Substitutions in a nanobody designed against a YbjN domain-containing protein

The target is a YbjN domain-containing protein from Micrococcales, and the sequence used here may be just one domain of it. The site is a surface made largely of beta strands, with connecting loops and a helical stretch alongside, and it presents a mix of hydrophobic, acidic and basic side chains.

Target sequence: MGLFSKHDAPERTPQQTPEPRELAPLTHERITATLDAHGYRYAIDGDGDIGGIWDDHVFYFVRIGADREFLQVRGRWTRPLSAEHYLEVLEVANTWNTEKVFPKTYVRVEDDLLGVYAEHAVDYRPGVSDSQLDQHLGCAVSTALAFFSHLDEQYPQAVEEHRALAAAARAAASASDDADEPGRA

The binder is a 120-residue nanobody (VHH), which starts as: DVQLVESGGGLVQPGGSLRLSCAASGDTFGIFIMGWYRQAPGKQRELVATIFLGGSTRYADSVKGRFTISRDNAKNTVYLQMNSLRPEDTAVYYCNANKLNSDGRSKSYWGQGTLVTVSS

Here is the predicted structure of the unmutated complex.
Amino acid sequence: MGLFSKHDAPERTPQQTPEPRELAPLTHERITATLDAHGYRYAIDGDGDIGGIWDDHVFYFVRIGADREFLQVRGRWTRPLSAEHYLEVLEVANTWNTEKVFPKTYVRVEDDLLGVYAEHAVDYRPGVSDSQLDQHLGCAVSTALAFFSHLDEQYPQAVEEHRALAAAARAAASASDDADEPGRA
Amino acid sequence: DVQLVESGGGLVQPGGSLRLSCAASGDTFGIFIMGWYRQAPGKQRELVATIFLGGSTRYADSVKGRFTISRDNAKNTVYLQMNSLRPEDTAVYYCNANKLNSDGRSKSYWGQGTLVTVSS
Repeated sequence: MGLFSKHDAPERTPQQTPEPRELAPLTHERITATLDAHGYRYAIDGDGDIGGIWDDHVFYFVRIGADREFLQVRGRWTRPLSAEHYLEVLEVANTWNTEKVFPKTYVRVEDDLLGVYAEHAVDYRPGVSDSQLDQHLGCAVSTALAFFSHLDEQYPQAVEEHRALAAAARAAASASDDADEPGRA
Repeated sequence: DVQLVESGGGLVQPGGSLRLSCAASGDTFGIFIMGWYRQAPGKQRELVATIFLGGSTRYADSVKGRFTISRDNAKNTVYLQMNSLRPEDTAVYYCNANKLNSDGRSKSYWGQGTLVTVSS
């Protein structure tokens, strides 16, 4: 008599059921596991916070709130731009916020330069499933990068200088080194 | 915190060259600008050159074509190659870094400075 009490299972259909959507608290380890699953490289800073670099833009992934229940993903556009462009860039950011669902964008004057930011925050006090966390982290990074690409299109001279000198620096470094350059996110 | 250590200053004759180095250490993730400022006796500190994450550069008009800033991101180190030096380049040269912290604020960090004297 077989191991089944009633009958053989019929010929199976392909499994199409998504993963279970159990809610669990947001943790540092779940954030790093999700970044790992995407093949994203990240660093842990001196305060223990998770950071990454995409297209030379700096990102942080932090838990905030009294119970560390909010995910906050914040990126900074790192192309050089003089503070004289403040009102122009403020209008670009405001238009984005008016026309796009994600991310939240804002601008700060930082001495004689502009700091331009993209931010996504989610309240996970009820918990979050693995599939939701995956989706939300992906959305945070991809929509921030979309905004930063939009800025690059508005300010191509800053990008051209960036690329030209970075290429020259890598060419000089490669001529003196034979090692792979370490990976960075 | 970030610590910045400059080196390479000294005495040089007009028309000569020097190469300054600045190594950043400590909590260096998130540095997006490094650069050089200088302060001559009796003058305000002025920007000389900056380099952004990924290699984009800016120069003061007085040094364009003579000075070159470069960096090694793996070592968090910047260099200032100073050619065709003039007596008016005499100053204390300070390394500067700007870093985004996880609290969403950018902070500026300074080295102690290295003296460059251009004199016959």

All structures and outcomes here are model predictions, and none has been checked at the bench. Residues are numbered sequentially along each chain, without an antibody numbering scheme.

At the start, the binder's CDR1 puts Phe29 on a target patch that includes Ala43, Ile53, Val58 and Tyr60. In CDR2, Phe52 lies against target Pro80 and Leu113, while CDR3 reaches target Asp49, Tyr60, Arg108 and Tyr117. Each variant is built from and compared with the template, meaning the best design so far.

Variant 1. With F32Q+G104M, the binder's predicted hold on the target tightens. In CDR1, Phe32 only rests against target Arg76, whereas Gln32 also hydrogen bonds to it. In CDR3, Gly104 offers just a backbone hydrogen bond to target Arg108. Met104 keeps that bond and lays a flexible, hydrophobic side chain across target Tyr60, Arg74 and Tyr117. The pose shifts: binder Ser102 gains a backbone bond to target Arg74, binder Arg105 comes close to the like charge of target Arg108, and binder Leu100 and Ser106 lose touch with target Tyr117. Either substitution could account for the gain, and both go into the template.

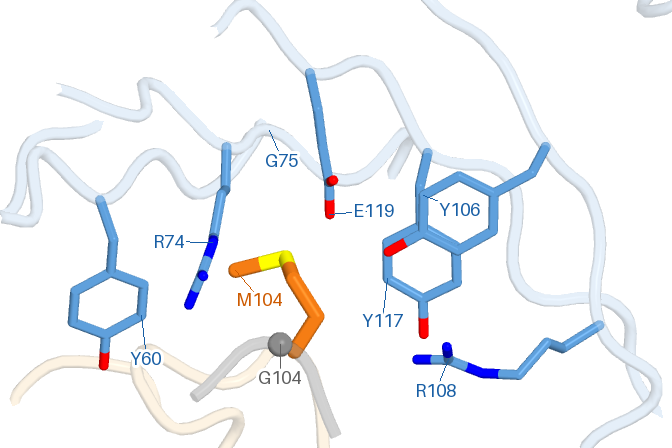
G104M with the old side chain in gray, the new one in orange and target residues, including Tyr60, Arg74, Arg108 and Tyr117, in blue. Throughout, dashed lines are the polar contacts of just the one model drawn; the description keeps to bonds found in a majority of the models.

Variant 2. As far as binding goes, N101T+S102T is predicted to be strongly detrimental. In the template's CDR3, Asn101 only grazes target Tyr60, while Ser102 hydrogen bonds to target Asp49 and sits against both Asp49 and Tyr60. Threonine keeps the hydroxyl, but two adjacent beta-branched residues may strain the loop. The variant has no reliable pose in which to check that idea, and the template stays.

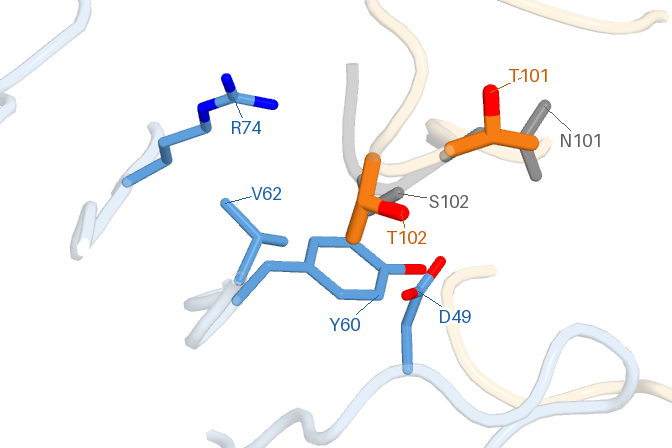
N101T+S102T laid onto the template's pose, near target Asp49, Tyr60, Val62 and Arg74.

Variant 3. Next is F52Y+G54V in CDR2, and the predicted call is much reduced binding. Phe52 normally covers target Pro80 and Leu113, and the backbone of Gly54 hydrogen bonds to target His162. Tyrosine brings a polar group to a hydrophobic contact, and valine restricts a backbone that may need glycine's freedom. Either could be the trouble, since the complex can no longer be placed with confidence. Neither is kept.

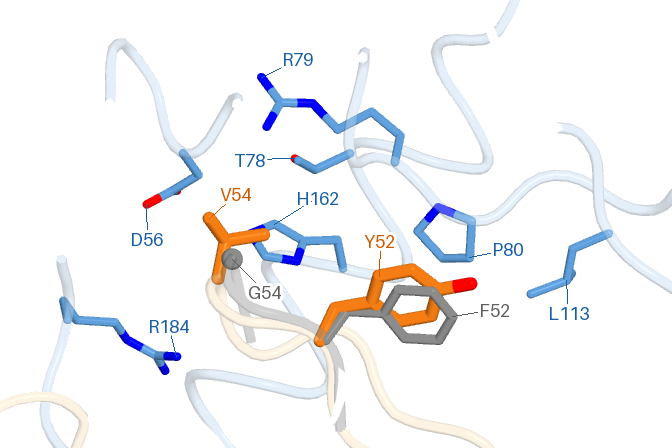
F52Y+G54V laid onto the template's pose, with target Asp56, Pro80, Leu113 and His162.

Variant 4. With F29W+R105D, the modelled grip loosens sharply, and no dependable pose emerges. The template's Phe29 fits against target Ala43, Gly51, Gly52, Ile53, Val58 and Tyr60, where an indole may be too large. On paper, Asp105 should relieve the repulsion between binder Arg105 and target Arg108, but any such benefit is invisible in this pairing. The template is unchanged.

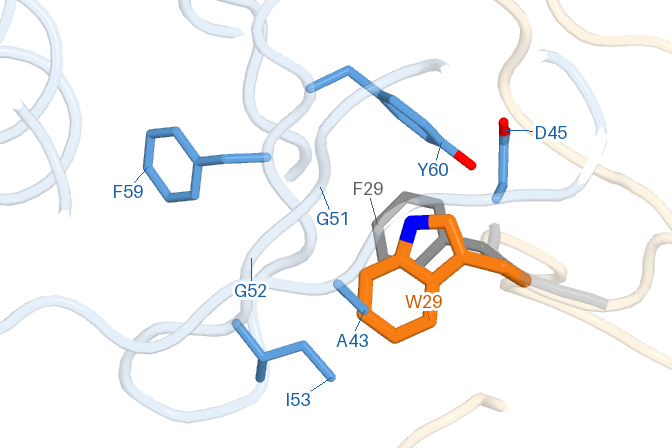
F29W beside target Ala43, Gly51, Gly52, Ile53 and Tyr60.

Variant 5. For binding, R58G+S102A is expected to be very harmful. Binder Arg58, in CDR2, only brushes target Asp112 and Leu113, and glycine there makes no lasting contact. Ala102 retains the packing on target Asp49 and Tyr60 and the backbone bond to Arg74, but has no hydroxyl to offer Asp49. The pose shifts, costing binder Gln32 its packing on target Arg76 and binder Ser56 its contact with target Pro80. The missing hydrogen bond is a plausible cause, though the loss of the arginine may contribute. Both are dropped.

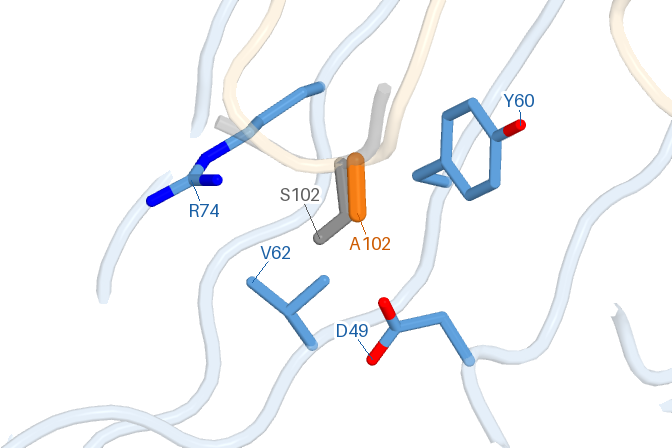
S102A with target Asp49, Tyr60, Val62 and Arg74.

Variant 6. For G54D+L100R, the prediction is far weaker binding. Leu100, in CDR3, packs against target Val58 and Arg76 and bonds to Tyr60 through its backbone. The variant docks differently, with Arg100 forming a salt bridge to target Glu119 and a hydrogen bond to target Tyr106, close to the positive charge of target Lys104. Binder Asp54 loses the bond that glycine makes to target His162. The new polar contacts apparently do not make up for the original fit, so the template stays.

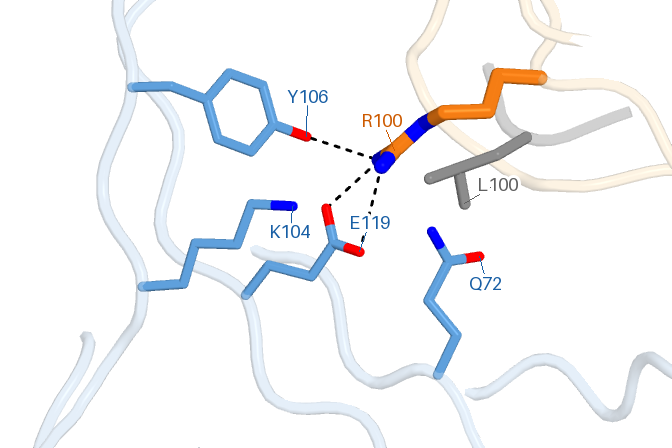
L100R with the old binder laid onto the new pose, near target Gln72, Lys104, Tyr106 and Glu119.

Variant 7. With N101I alone, the computed hold becomes far looser, and the binder has no well-defined placement. Asn101 hardly touches target Tyr60, so its contacts do not explain the result. One inference is that asparagine helps shape CDR3 for its neighbours, Leu100 and Ser102. A light contact evidently does not make a position free to change, and Asn101 remains.

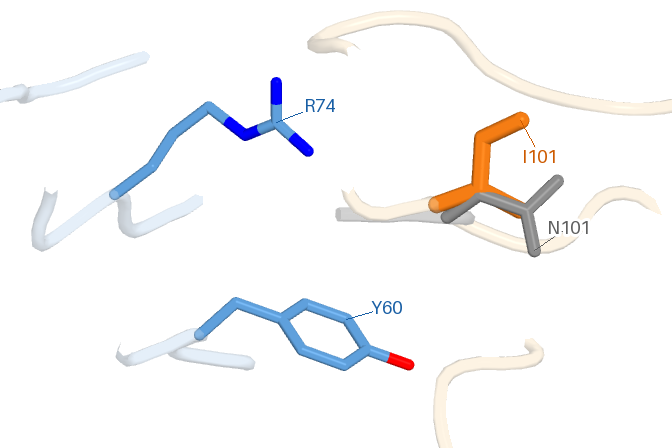
N101I near target Tyr60 and Arg74.

Variant 8. Where binding is concerned, R58Q+S102N is predicted to do a great deal of damage. Gln58 removes a positive charge near target Asp112. Asn102 can still donate a hydrogen bond, but its amide is bulkier and reaches farther than the serine hydroxyl that meets target Asp49. Without a trustworthy pose the two effects cannot be separated, and the variant is set aside.

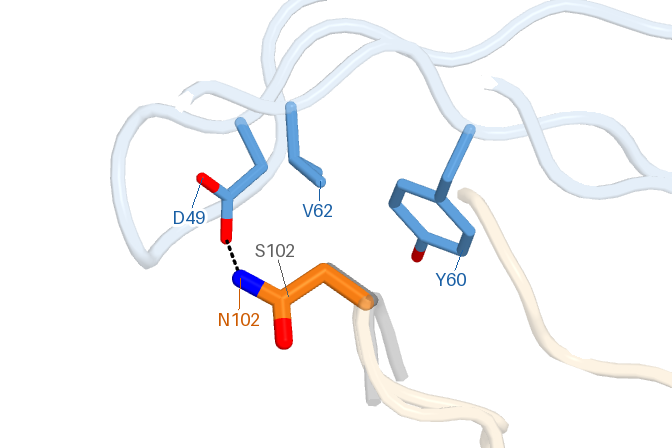
S102N next to target Asp49, Tyr60 and Val62.

Variant 9. S102L comes on its own, and the predicted verdict is a steep drop in binding, with no settled pose. Leucine cannot replace serine's hydrogen bond to target Asp49, and it pushes nonpolar bulk toward that carboxylate and Tyr60. Here the loss belongs to position 102 alone. Together with the threonine, alanine and asparagine variants, it suggests that both serine's small size and its hydroxyl matter. Ser102 stays.

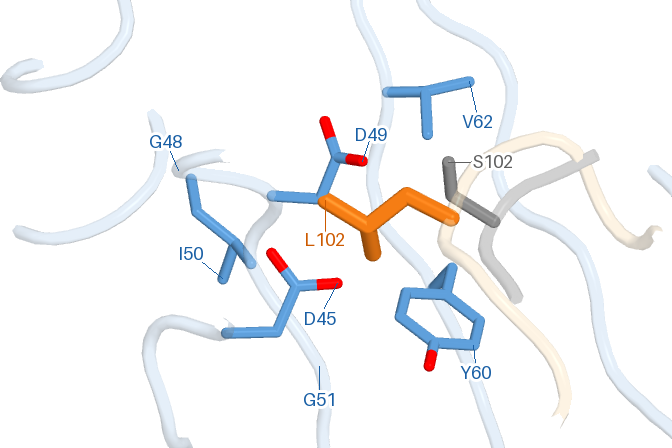
S102L laid onto the template's pose, among target Asp45, Asp49, Tyr60 and Val62.

Variant 10. With Q32I, the binder is predicted to grip more tightly. Gln32 hydrogen bonds to target Arg76 and packs against it. Isoleucine gives up the bond but, in a shifted pose, contacts target Val58 and Thr78 as well as Arg76. An arginine has a long aliphatic stem, and with a valine and a threonine nearby, this spot seems to suit a compact hydrophobic residue better than a polar one. Ile32 joins the template.

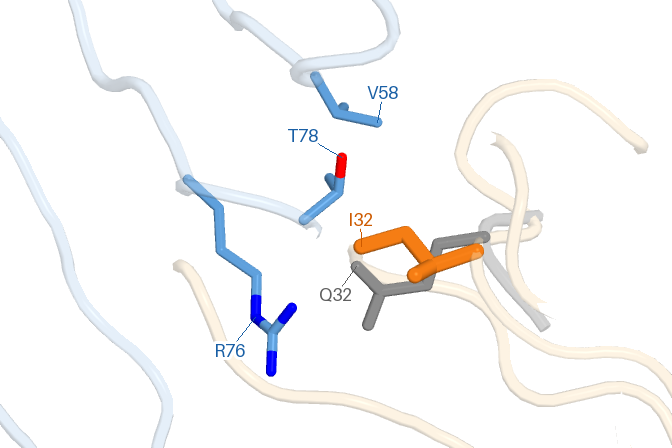
Q32I against target Val58, Arg76 and Thr78.

Variant 11. In terms of modelled binding, L100Y+N101I is highly detrimental. Tyr100 keeps the backbone bond to target Tyr60 and the contact with Arg76, but trades Val58 for Tyr117. Ile101 skims target Tyr60, much as asparagine does. Binder Met104 moves off target Tyr60 and toward Tyr106 and Arg108. Since N101I is already very costly alone, this says little about the tyrosine beyond its failure to rescue the design. Neither is carried forward.

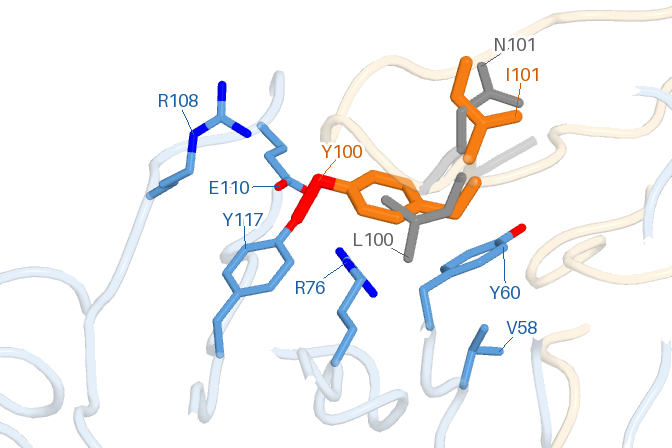
L100Y+N101I with target Val58, Tyr60, Arg76 and Tyr117.

Variant 12. The next pair is F29H+S102I, and the computed call is greatly reduced binding. Histidine puts a smaller, more polar ring on the target patch around Ile53, Val58 and Tyr60 that Phe29 covers. Isoleucine, like leucine before it, removes the hydroxyl that binds target Asp49. The docking is too uncertain to interpret, and the change at 102 might be enough by itself. The template stands.

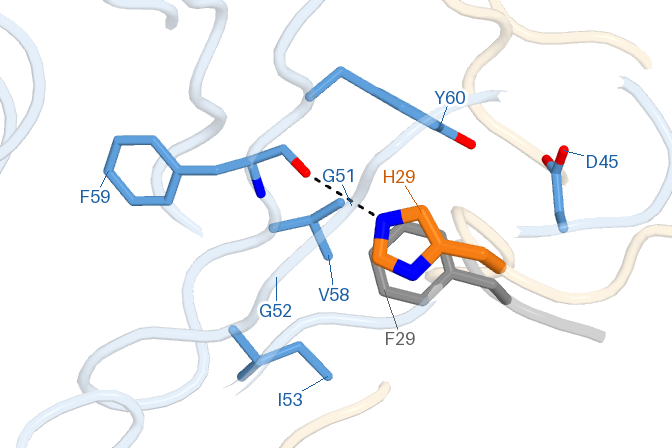
F29H near target Gly51, Gly52, Ile53, Val58 and Tyr60.

Variant 13. With G30L+S102T, the expected hold slackens drastically, leaving no convincing pose. Gly30, in CDR1, lies at the edge of contact with target Val58 and Tyr60, and there may be no room for a leucine. Thr102 again adds a methyl group beside the hydroxyl facing target Asp49. It appears in two poor variants with different partners, which makes it a suspect without proving the case. Both are discarded.

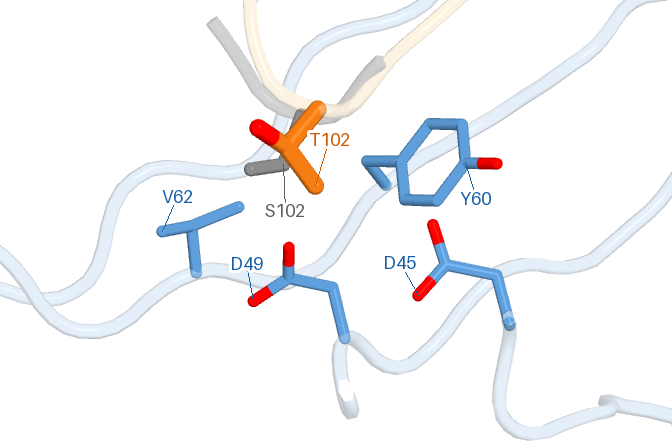
S102T beside target Asp45, Asp49, Tyr60 and Val62.

Variant 14. As for G54K+N101W, the predicted effect on binding is severely negative. In the current template, Gly54 makes only glancing contact with target Asp56 and Arg163, so a lysine would meet both an opposite and a like charge. Trp101 puts a large ring where asparagine just reaches target Tyr60. No credible pose results, and the lost contacts are too slight to explain that. Disturbed CDR2 or CDR3 geometry is a reasonable guess, and the template stays.

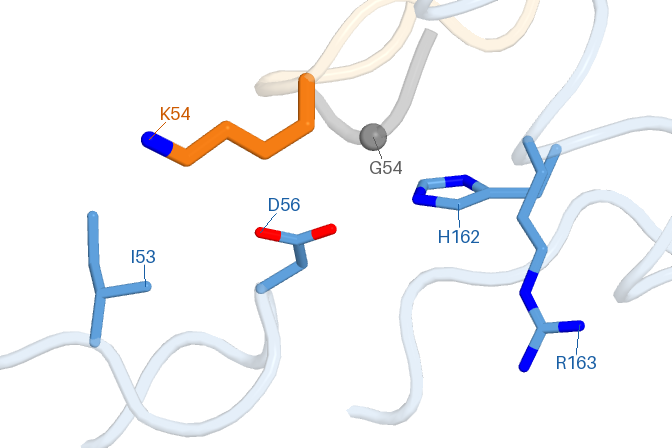
G54K with target Ile53, Asp56, His162 and Arg163.

Variant 15. S56E+S106T gets a predicted call of enhanced binding. Ser56, in CDR2, simply touches target Pro80. Glu56 keeps that contact, extends to target His162 and forms a salt bridge with target Arg79. At binder position 106, in CDR3, neither serine nor threonine makes a persistent contact. The glutamate is therefore the likelier source of the gain, although an indirect effect of Thr106 cannot be excluded. Both enter the template.

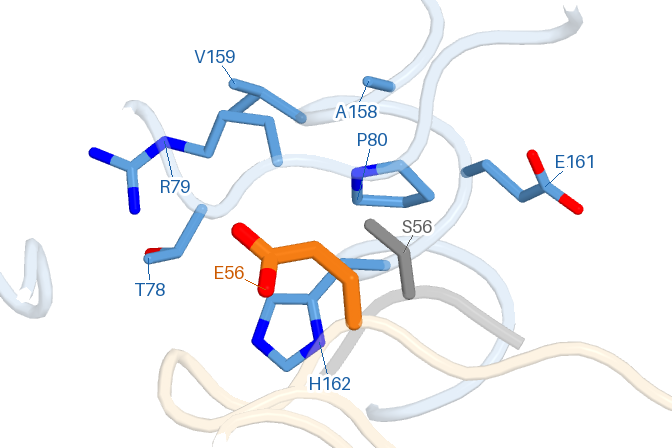
S56E with target Arg79, Pro80, Glu161 and His162.

Variant 16. With M104F, the predicted hold on the target loosens. Phenylalanine preserves methionine's packing on target Tyr60, Arg74 and Tyr117 and the backbone bond to Arg108. It even adds target Gly75, and binder Arg105 no longer sits close to the charge of target Arg108. These contacts give no reason for a decline. Perhaps a flexible chain adapts to this surface better than a rigid ring does. Met104 is retained.

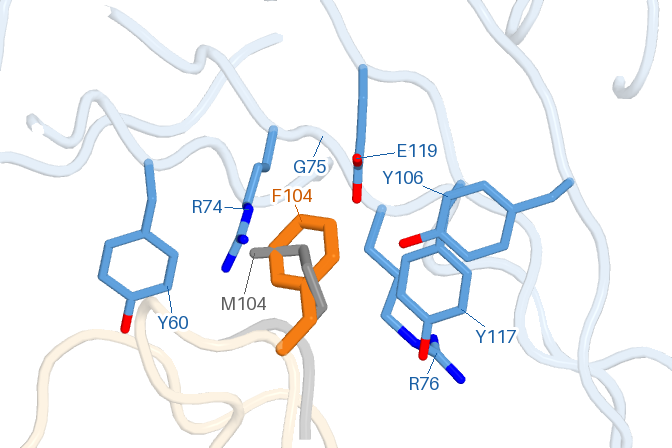
M104F among target Tyr60, Arg74, Gly75 and Tyr117.

Variant 17. As far as binding goes, E56A+M104L is computed to be detrimental. Ala56 still touches target Pro80 but loses the salt bridge to Arg79 and the contact with His162. Leu104 keeps target Arg74, Tyr117 and the backbone bond to Arg108, while exchanging Tyr60 for the acidic Glu119, a less natural neighbour for a hydrocarbon. The outcome fits a role for both Glu56 and Met104 without isolating either, and both stay in the template.

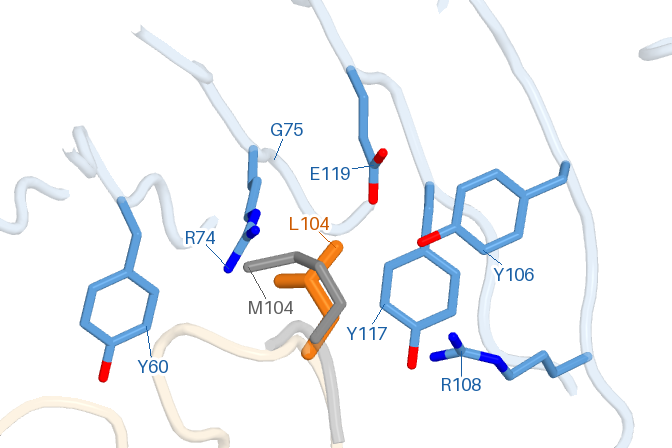
M104L with target Tyr60, Arg74, Tyr117 and Glu119.

Variant 18. For G30N+L100N, the predicted call is much weaker binding, and the pose is left unresolved. Asn30 adds a side chain where glycine only just meets target Val58 and Tyr60. Asn100 is close to leucine in shape but polar, so it probably suits target Val58 and the stem of Arg76 poorly. Either could be responsible, and neither is adopted.

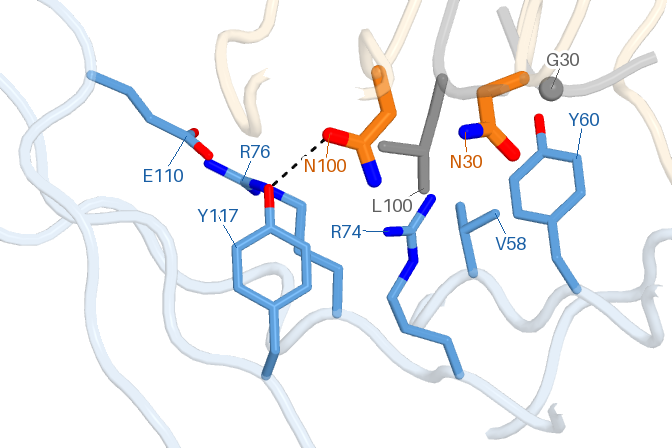
G30N+L100N near target Val58, Tyr60, Arg74 and Arg76.

The best design overall is the one from variant 15, which carries F32I+S56E+G104M+S106T relative to the start. It is predicted to bind far better than the starting nanobody, and its interface is modelled with confidence.

Final sequence: DVQLVESGGGLVQPGGSLRLSCAASGDTFGIIIMGWYRQAPGKQRELVATIFLGGETRYADSVKGRFTISRDNAKNTVYLQMNSLRPEDTAVYYCNANKLNSDMRTKSYWGQGTLVTVSS

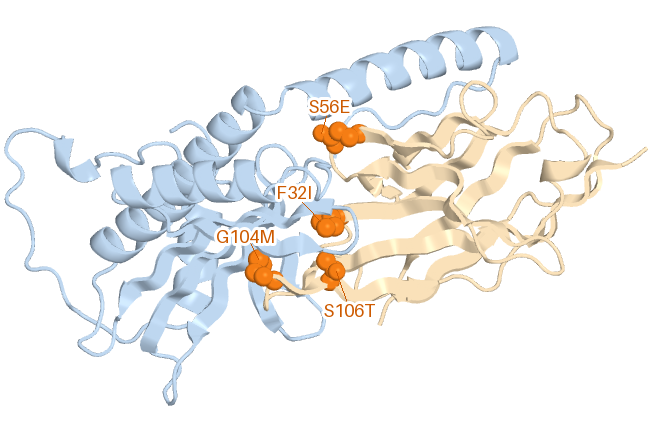
The whole final complex, with the target in pale blue, the binder in pale orange and the side chains that differ from the start as orange spheres.

For this target, the predictions favor hydrophobic side chains of the right size on the strands. Binder Phe29 covers the patch around target Ile53, Val58 and Tyr60, binder Ile32 and Leu100 meet target Val58 and Arg76, and a flexible Met104 spans target Tyr60, Arg74 and Tyr117. Binder Phe52 covers target Pro80 and Leu113. Around these, the favored polar pairings are a small hydroxyl at binder 102 for target Asp49 and an acid at binder 56 for target Arg79. In the final model, binder Arg58 also forms a salt bridge with target Asp112.

The clearest things to avoid, each predicted to weaken binding by itself, are leucine at binder 102, isoleucine at 101 and phenylalanine at 104. Every other replacement of Ser102 or Asn101 also appears in a poor variant. The same goes for changes to binder Phe29, Gly30, Phe52, Gly54, Arg58, Leu100 and Arg105, though those come only in pairs, so the case for keeping each is less certain. The predictions favor leaving even lightly contacting loop residues such as Asn101 and the two glycines in place, and extending the contacts at binder positions 32, 56 and 104 with isoleucine, glutamate and methionine.